# Side-chain swaps in a minibinder for an S4 domain protein

The target is an RNA-binding S4 domain-containing protein from Thermotogales.

Target sequence: MRIDKFLKLSGLIKRRKVSQEMIKAKMVKRNGITLKAGSRISEGDVLEIEFYNKRLKIRVKNLDPKKPEYEVLEETRVWSDSP

Starting minibinder: ERILFALIDALKKGEIKKVTIELLGKTLNVIKRKIKALPEIFEKNGVEIAYVREENGRYYLTAVYDPDQ

Every structure and outcome below is a computed prediction, with no experimental confirmation.

Round 1. The swap is V to I at position 52, in the binder's second strand, where valine rests against the target's W79. Judged against the baseline, it confers essentially no change in predicted binding. The variant has no reliable pose, so the contacts of the extra carbon cannot be read. The starting design remains the baseline.

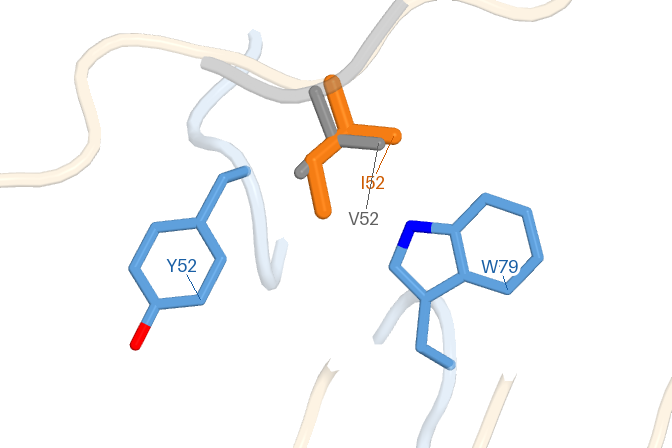
V to I at position 52 beside the target's Y52 and W79, with the old side chain gray, the new one orange and target residues blue. These views use one predicted model apiece and draw its polar contacts as dashes; some don't hold up in repeat predictions, and the text doesn't count them.

Round 2. Two swaps go in together: E to W at position 43, in the second helix, and Y to W at position 51, in the second strand. E43 grazes the target's Y52, while Y51 lies across its E21, A25 and M27. The prediction is that the pair weakens binding. No dependable pose emerges, and either bulky ring could be responsible. Neither is kept.

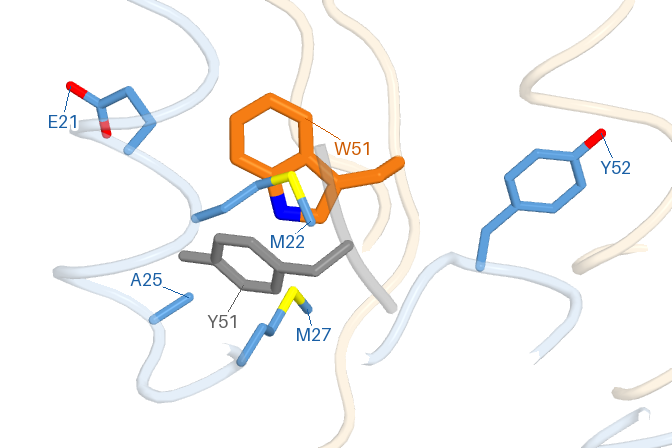
Y to W at position 51, with the target's E21, M22, A25, M27 and Y52.

Round 3. This round changes A to Q at position 50, in the second strand, and D to L at position 66, in a loop near the binder's end. A50 brushes the target's V18, E21 and M22; D66 touches and hydrogen-bonds to its R15 and K17. Predicted binding stays about level. However, the binder sits differently, and neither new residue holds a steady contact, so the tie says little about their fit in the original arrangement. The baseline stands.

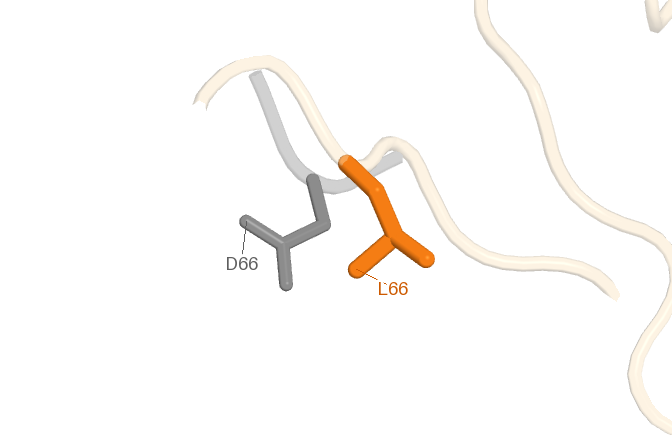
D to L at position 66, with the old binder laid onto the new pose and no target residue close enough to draw.

Round 4. The swap is E to D at position 48, in the second strand, where glutamate touches the target's R15 and V18 and forms a salt bridge with R15. Predicted affinity increases. Aspartate preserves these contacts with a side chain one carbon shorter. Elsewhere, the binder's R53 meets the target's A25 and D66 gains a hydrogen bond to the backbone of the target's R16, although K18 lies less closely against the target's E21. The shorter acid may let the surfaces settle together while retaining the charge pair. This variant becomes the baseline.

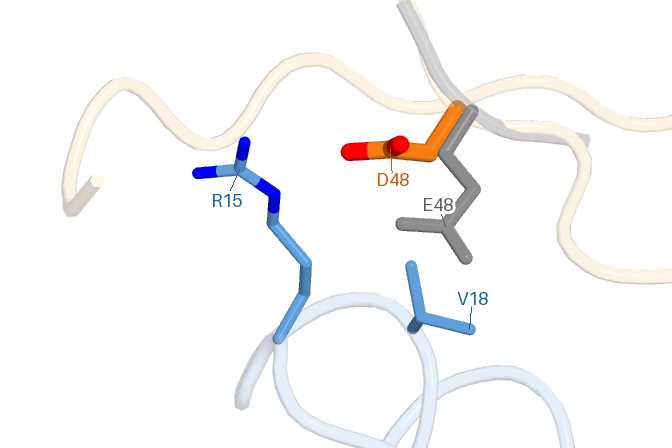
E to D at position 48, with the target's R15 and V18.

Round 5. The swaps are K to S at loop position 18 and I to V at position 35, in the second helix. K18 forms a salt bridge with the target's E21 but also lies near its positive K24; I35 leans on the target's W79. The binder's predicted hold is about unchanged. Valine still reaches W79, serine makes no lasting contact, and the backbone of the binder's D66 loses its hydrogen bond to the target's R15. Removing lysine may cancel an attraction and a repulsion together. Neither swap is retained.

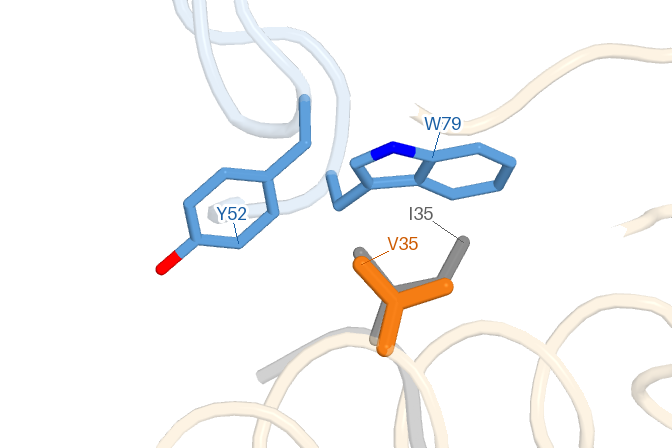
I to V at position 35, with the target's Y52 and W79.

Round 6. This round pairs D back to E at position 48 with V to W at position 64, in the third strand. D48 contacts the target's R15 and V18, and V64 nestles against its K17, V18 and E21. Together they confer greatly diminished predicted binding, with no trustworthy pose. The reversal presumably gives up the gain of round 4, and tryptophan may be too large for the valine's site, but it is not tested alone. Both are discarded.

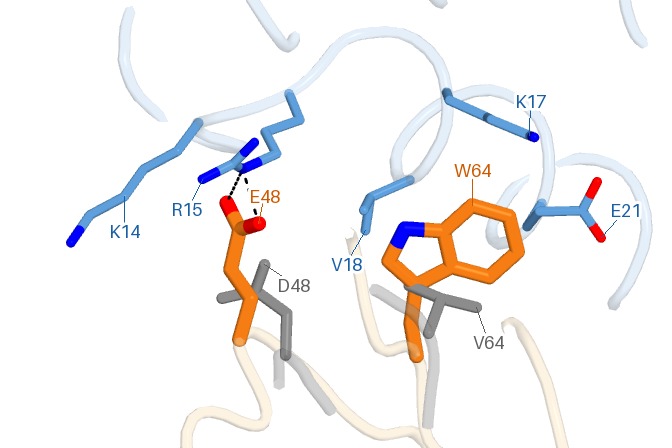
D to E at position 48 and V to W at position 64, with the target's K14, R15, K17, V18 and E21.

Round 7. The swap is L to R at position 28, in the second helix, where leucine has no regular contact with the target. It is expected to leave binding about unchanged. Arginine reaches the target's W79 and the binder's I35 picks up the target's Y52, but the binder's V52 loses W79. The gains and the loss may offset one another. The baseline stays as it is.

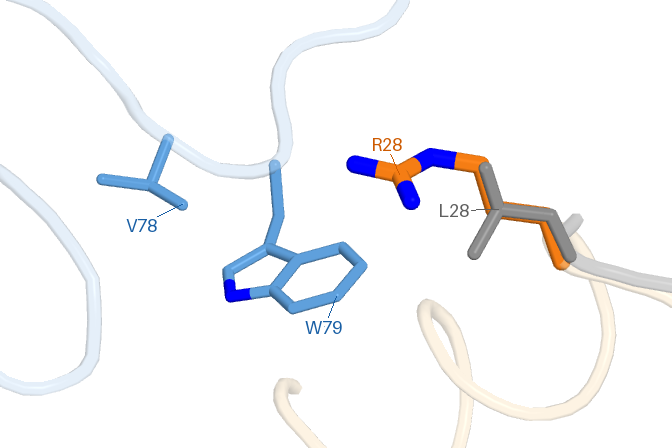
L to R at position 28, with the target's V78 and W79.

Round 8. The swaps are R to L at position 53, in the second strand, and D to W at position 66. R53 touches the target's A25 and hydrogen-bonds to its backbone, while D66 engages the target's R15, R16 and K17 through several hydrogen bonds. Predicted binding drops. Leucine only skims the target's M27 and tryptophan merely rests on R15, although the binder's K18 regains closer contact with the target's E21. Lost hydrogen bonds are a plausible cause, but the cost cannot be divided between the swaps. Neither is kept.

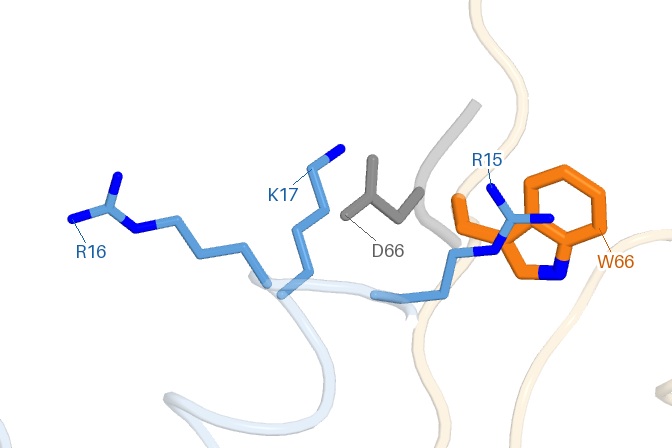
D to W at position 66, with the target's R15, R16 and K17.

Round 9. The swap is Y to L at loop position 65, where tyrosine makes only glancing contact with the target's K17. Predicted affinity decreases relative to the baseline. Leucine has no steady contact, and its neighbour D66 loses the hydrogen bond to the backbone of the target's R16. Tyrosine may therefore help position the loop, a role that its own sparse contacts would conceal. It stays in place.

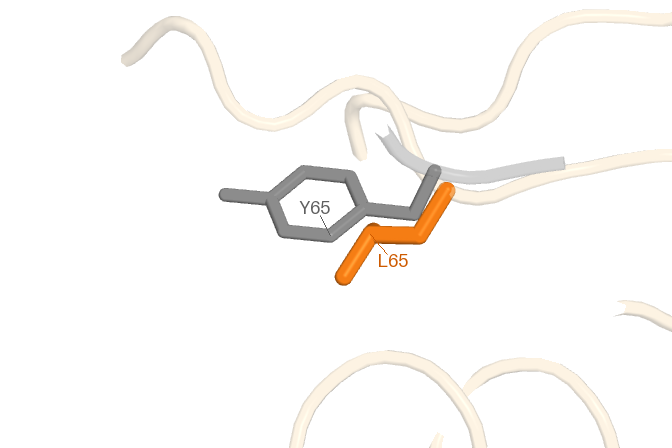
Y to L at position 65, with no target residue close enough to draw.

Round 10. This round changes K to G at position 18 and Y to F at position 65. K18 pairs with the target's E21, near K24, and Y65 just reaches the target's K17. The predicted hold is far weaker, and the pose is uncertain. Glycine removes a charge and may loosen its loop, while phenylalanine lacks tyrosine's hydroxyl; either change could matter. The baseline is retained.

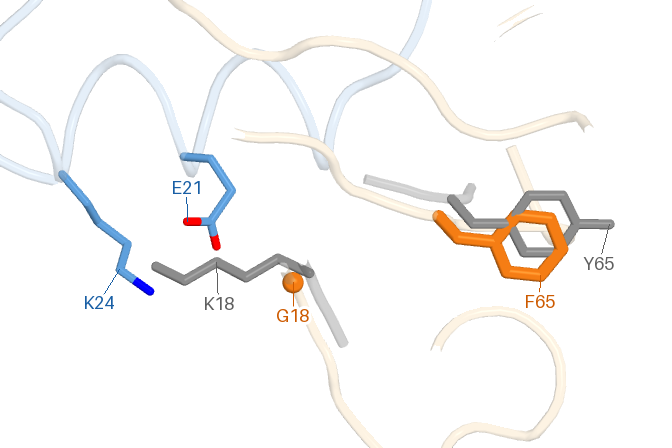
K to G at position 18 and Y to F at position 65, with the target's E21 and K24.

Round 11. Both swaps lie in the second helix: L to R at position 28, which has no steady contact, and P to K at position 39, which touches the target's Y52. The pair confers improved predicted binding. R28 and the binder's I31 now meet the target's W79, while K39 and I35 lie against its Y52. Since R28 alone makes little difference in round 7, the gain points to K39, at least in the company of R28. Replacing a rigid proline may let the helix fit both aromatic rings better. Both swaps enter the baseline.

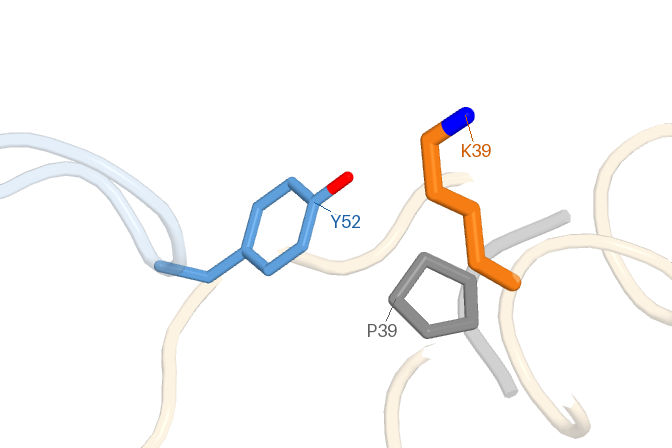
P to K at position 39, with the target's Y52.

Round 12. The swaps are Y to F at position 65 and D to A at position 68, both in the final loop. In the current baseline, their backbones hydrogen-bond to the target's K17 and R15, respectively. The pair is predicted to weaken binding. Both bonds survive, so the contacts do not explain the decline. Losing a hydroxyl, or an acid near this positive patch, might contribute. Neither swap is adopted.

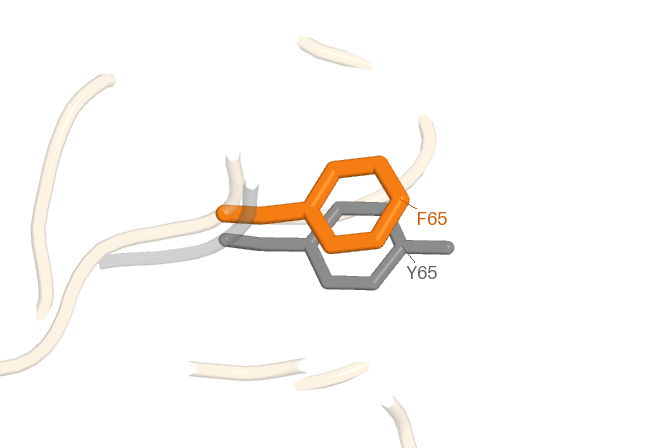
Y to F at position 65, with no target residue close enough to draw.

Round 13. The swap is R to K at position 53, where arginine now only brushes the target's A25 and M27. Predicted binding stays roughly level. Lysine hydrogen-bonds to the backbone of A25 and rests on M27, suggesting that either long, positive side chain can serve here. The baseline keeps arginine.

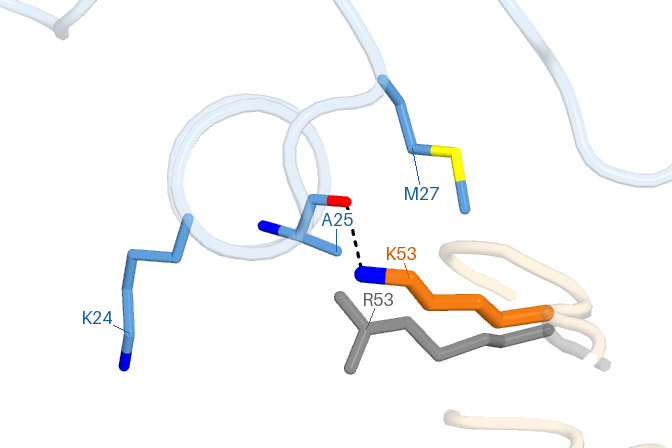
R to K at position 53, with the target's K24, A25 and M27.

Round 14. This round changes K to A at position 32, in the second helix, and Y to E at position 65. K32 lies along the target's W79 and forms a salt bridge with its D81; the backbone of Y65 bonds to the target's K17. Predicted affinity decreases sharply. The binder adopts another pose, in which neither new residue has a stable contact. Disturbing two separate parts of the interface at once may account for the size of the loss. Both swaps are dropped.

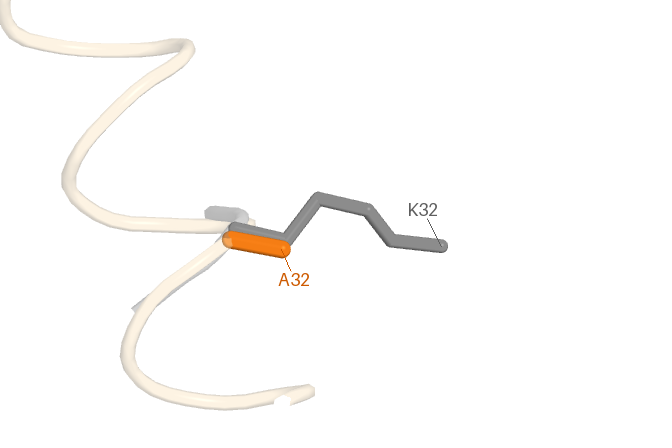
K to A at position 32, with the old binder laid onto the new pose and no target residue close enough to draw.

Round 15. The swaps are P to K at position 67 and Q to Y at position 69, at the binder's tail. P67 has no lasting target contact, and Q69 grazes the target's R15. The modelled hold is weaker. Tyrosine lies more fully against R15, while lysine finds no partner, so the contacts offer no clear explanation. A more flexible tail, or added positive charge near a positive surface, could be unfavorable. The baseline stands.

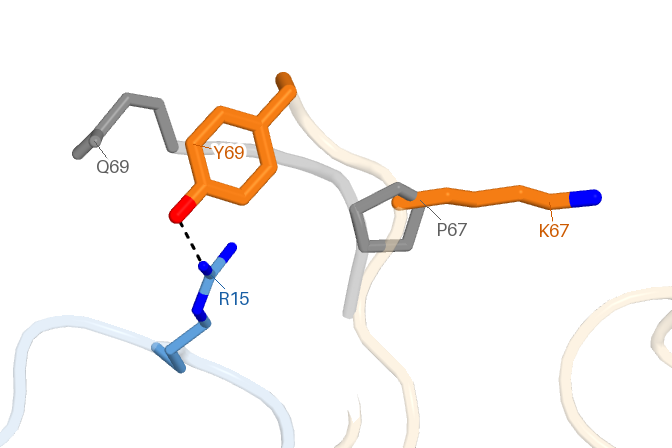
Q to Y at position 69 and P to K at position 67, with the old binder laid onto the new pose and the target's R15 drawn.

Round 16. The swap is Y to W at position 51, this time alone, where tyrosine covers the target's E21, A25 and M27. It confers diminished predicted binding. Tryptophan touches the same three residues, and the binder's V52 even gains contact with the target's Y52. These contacts do not account for the loss, though the larger ring may fit the site less well. Tyrosine is retained.

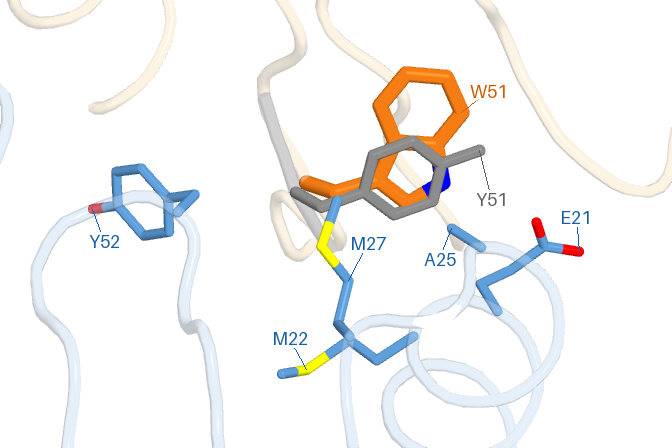
Y to W at position 51, with the target's E21, M22, A25, M27 and Y52.

Round 17. This round combines L to R at position 7, in the first helix, with V to I at position 52. L7 makes no steady target contact, and V52 rests on the target's W79. The prediction is that the pair strengthens binding. I52 spans the target's Y52 and W79, R7 remains clear of the interface, and the binder's Y65 loses its backbone bond to the target's K17. Fuller contact with the two rings is an appealing explanation, but isoleucine alone brings no gain on the earlier baseline of round 1, so neither swap can take sole credit. Both are carried forward.

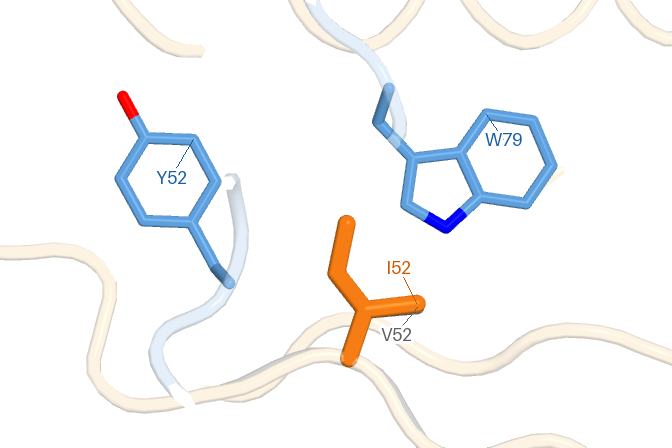
V to I at position 52, with the target's Y52 and W79.

Round 18. The swaps are A to L at position 50 and Y to R at position 59, in the third strand. A50 lightly touches the target's V18, E21, M22 and Y52, while Y59 lies against its W79. Predicted binding drops steeply. L50 presses on V18 and E21 and forms a backbone hydrogen bond with Y52, and R59 still reaches W79. The binder's Y51, R53 and Y65 also gain contacts, but D48 loses both the salt bridge to the target's R15 and its contact with V18, and V64 loses the target's K17. Leucine may wedge the strands out of position, though arginine could share the cost. Neither is kept.

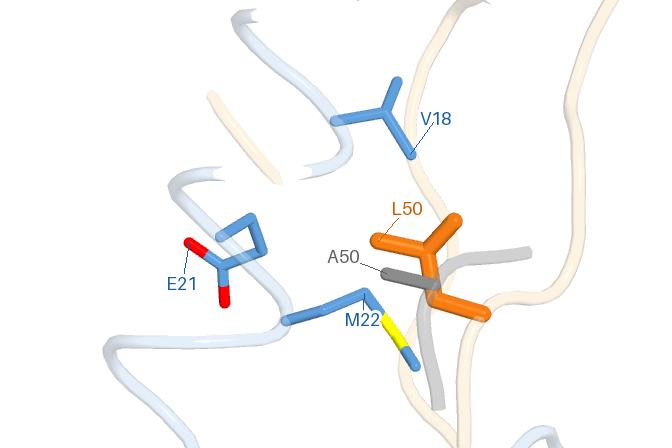
A to L at position 50, with the target's V18, E21 and M22.

The best design is that of round 17, with a confidently modelled interface and far better predicted binding than the start. It carries L to R at positions 7 and 28, P to K at position 39, E to D at position 48 and V to I at position 52.

Final minibinder: ERILFARIDALKKGEIKKVTIELLGKTRNVIKRKIKALKEIFEKNGVDIAYIREENGRYYLTAVYDPDQ

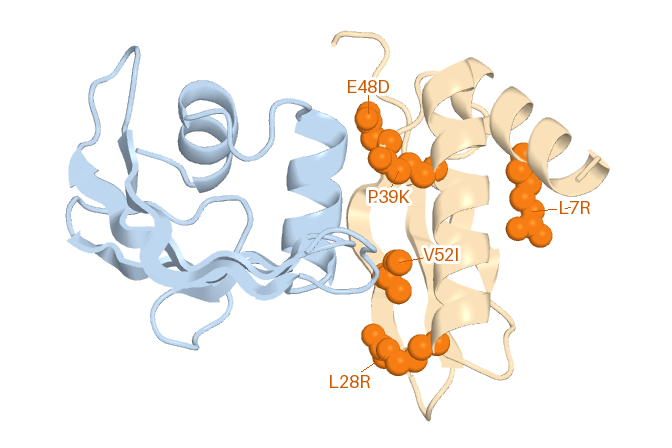
The final complex, with the target pale blue, the binder pale orange and the side chains that differ from the start as orange spheres.

Against this target, the predictions favor a binder that covers three patches. The aromatic Y52 and W79 suit aliphatic side chains at binder positions 31, 35, 49 and 52, flanked by the long R28 and K32 and the ring of Y59. Lysine is preferred to proline at position 39 when R28 is present, although it holds no steady contact in the final model.

The target's positive stretch from R15 to K17 suits a short acid at binder position 48 and a hydrogen-bonding loop built around Y65 and D66, with Q69 also reaching R15. On the adjoining helix face, the target's V18, E21, A25 and M27 suit a compact V64, tyrosine at position 51 and arginine or lysine at position 53. The binder's K18 supplies a salt bridge to E21 but appears less essential.

The clearest swaps to avoid are tryptophan at position 51 and leucine at position 65; every variant lacking Y65 fares worse. Evidence from paired swaps also argues, less firmly, against added bulk at positions 50 and 64 and against removing K32. Extra contacts alone are a poor guide: the predictions favor side chains that fit while leaving the salt bridge to the target's R15 and the loop's hydrogen bonds intact.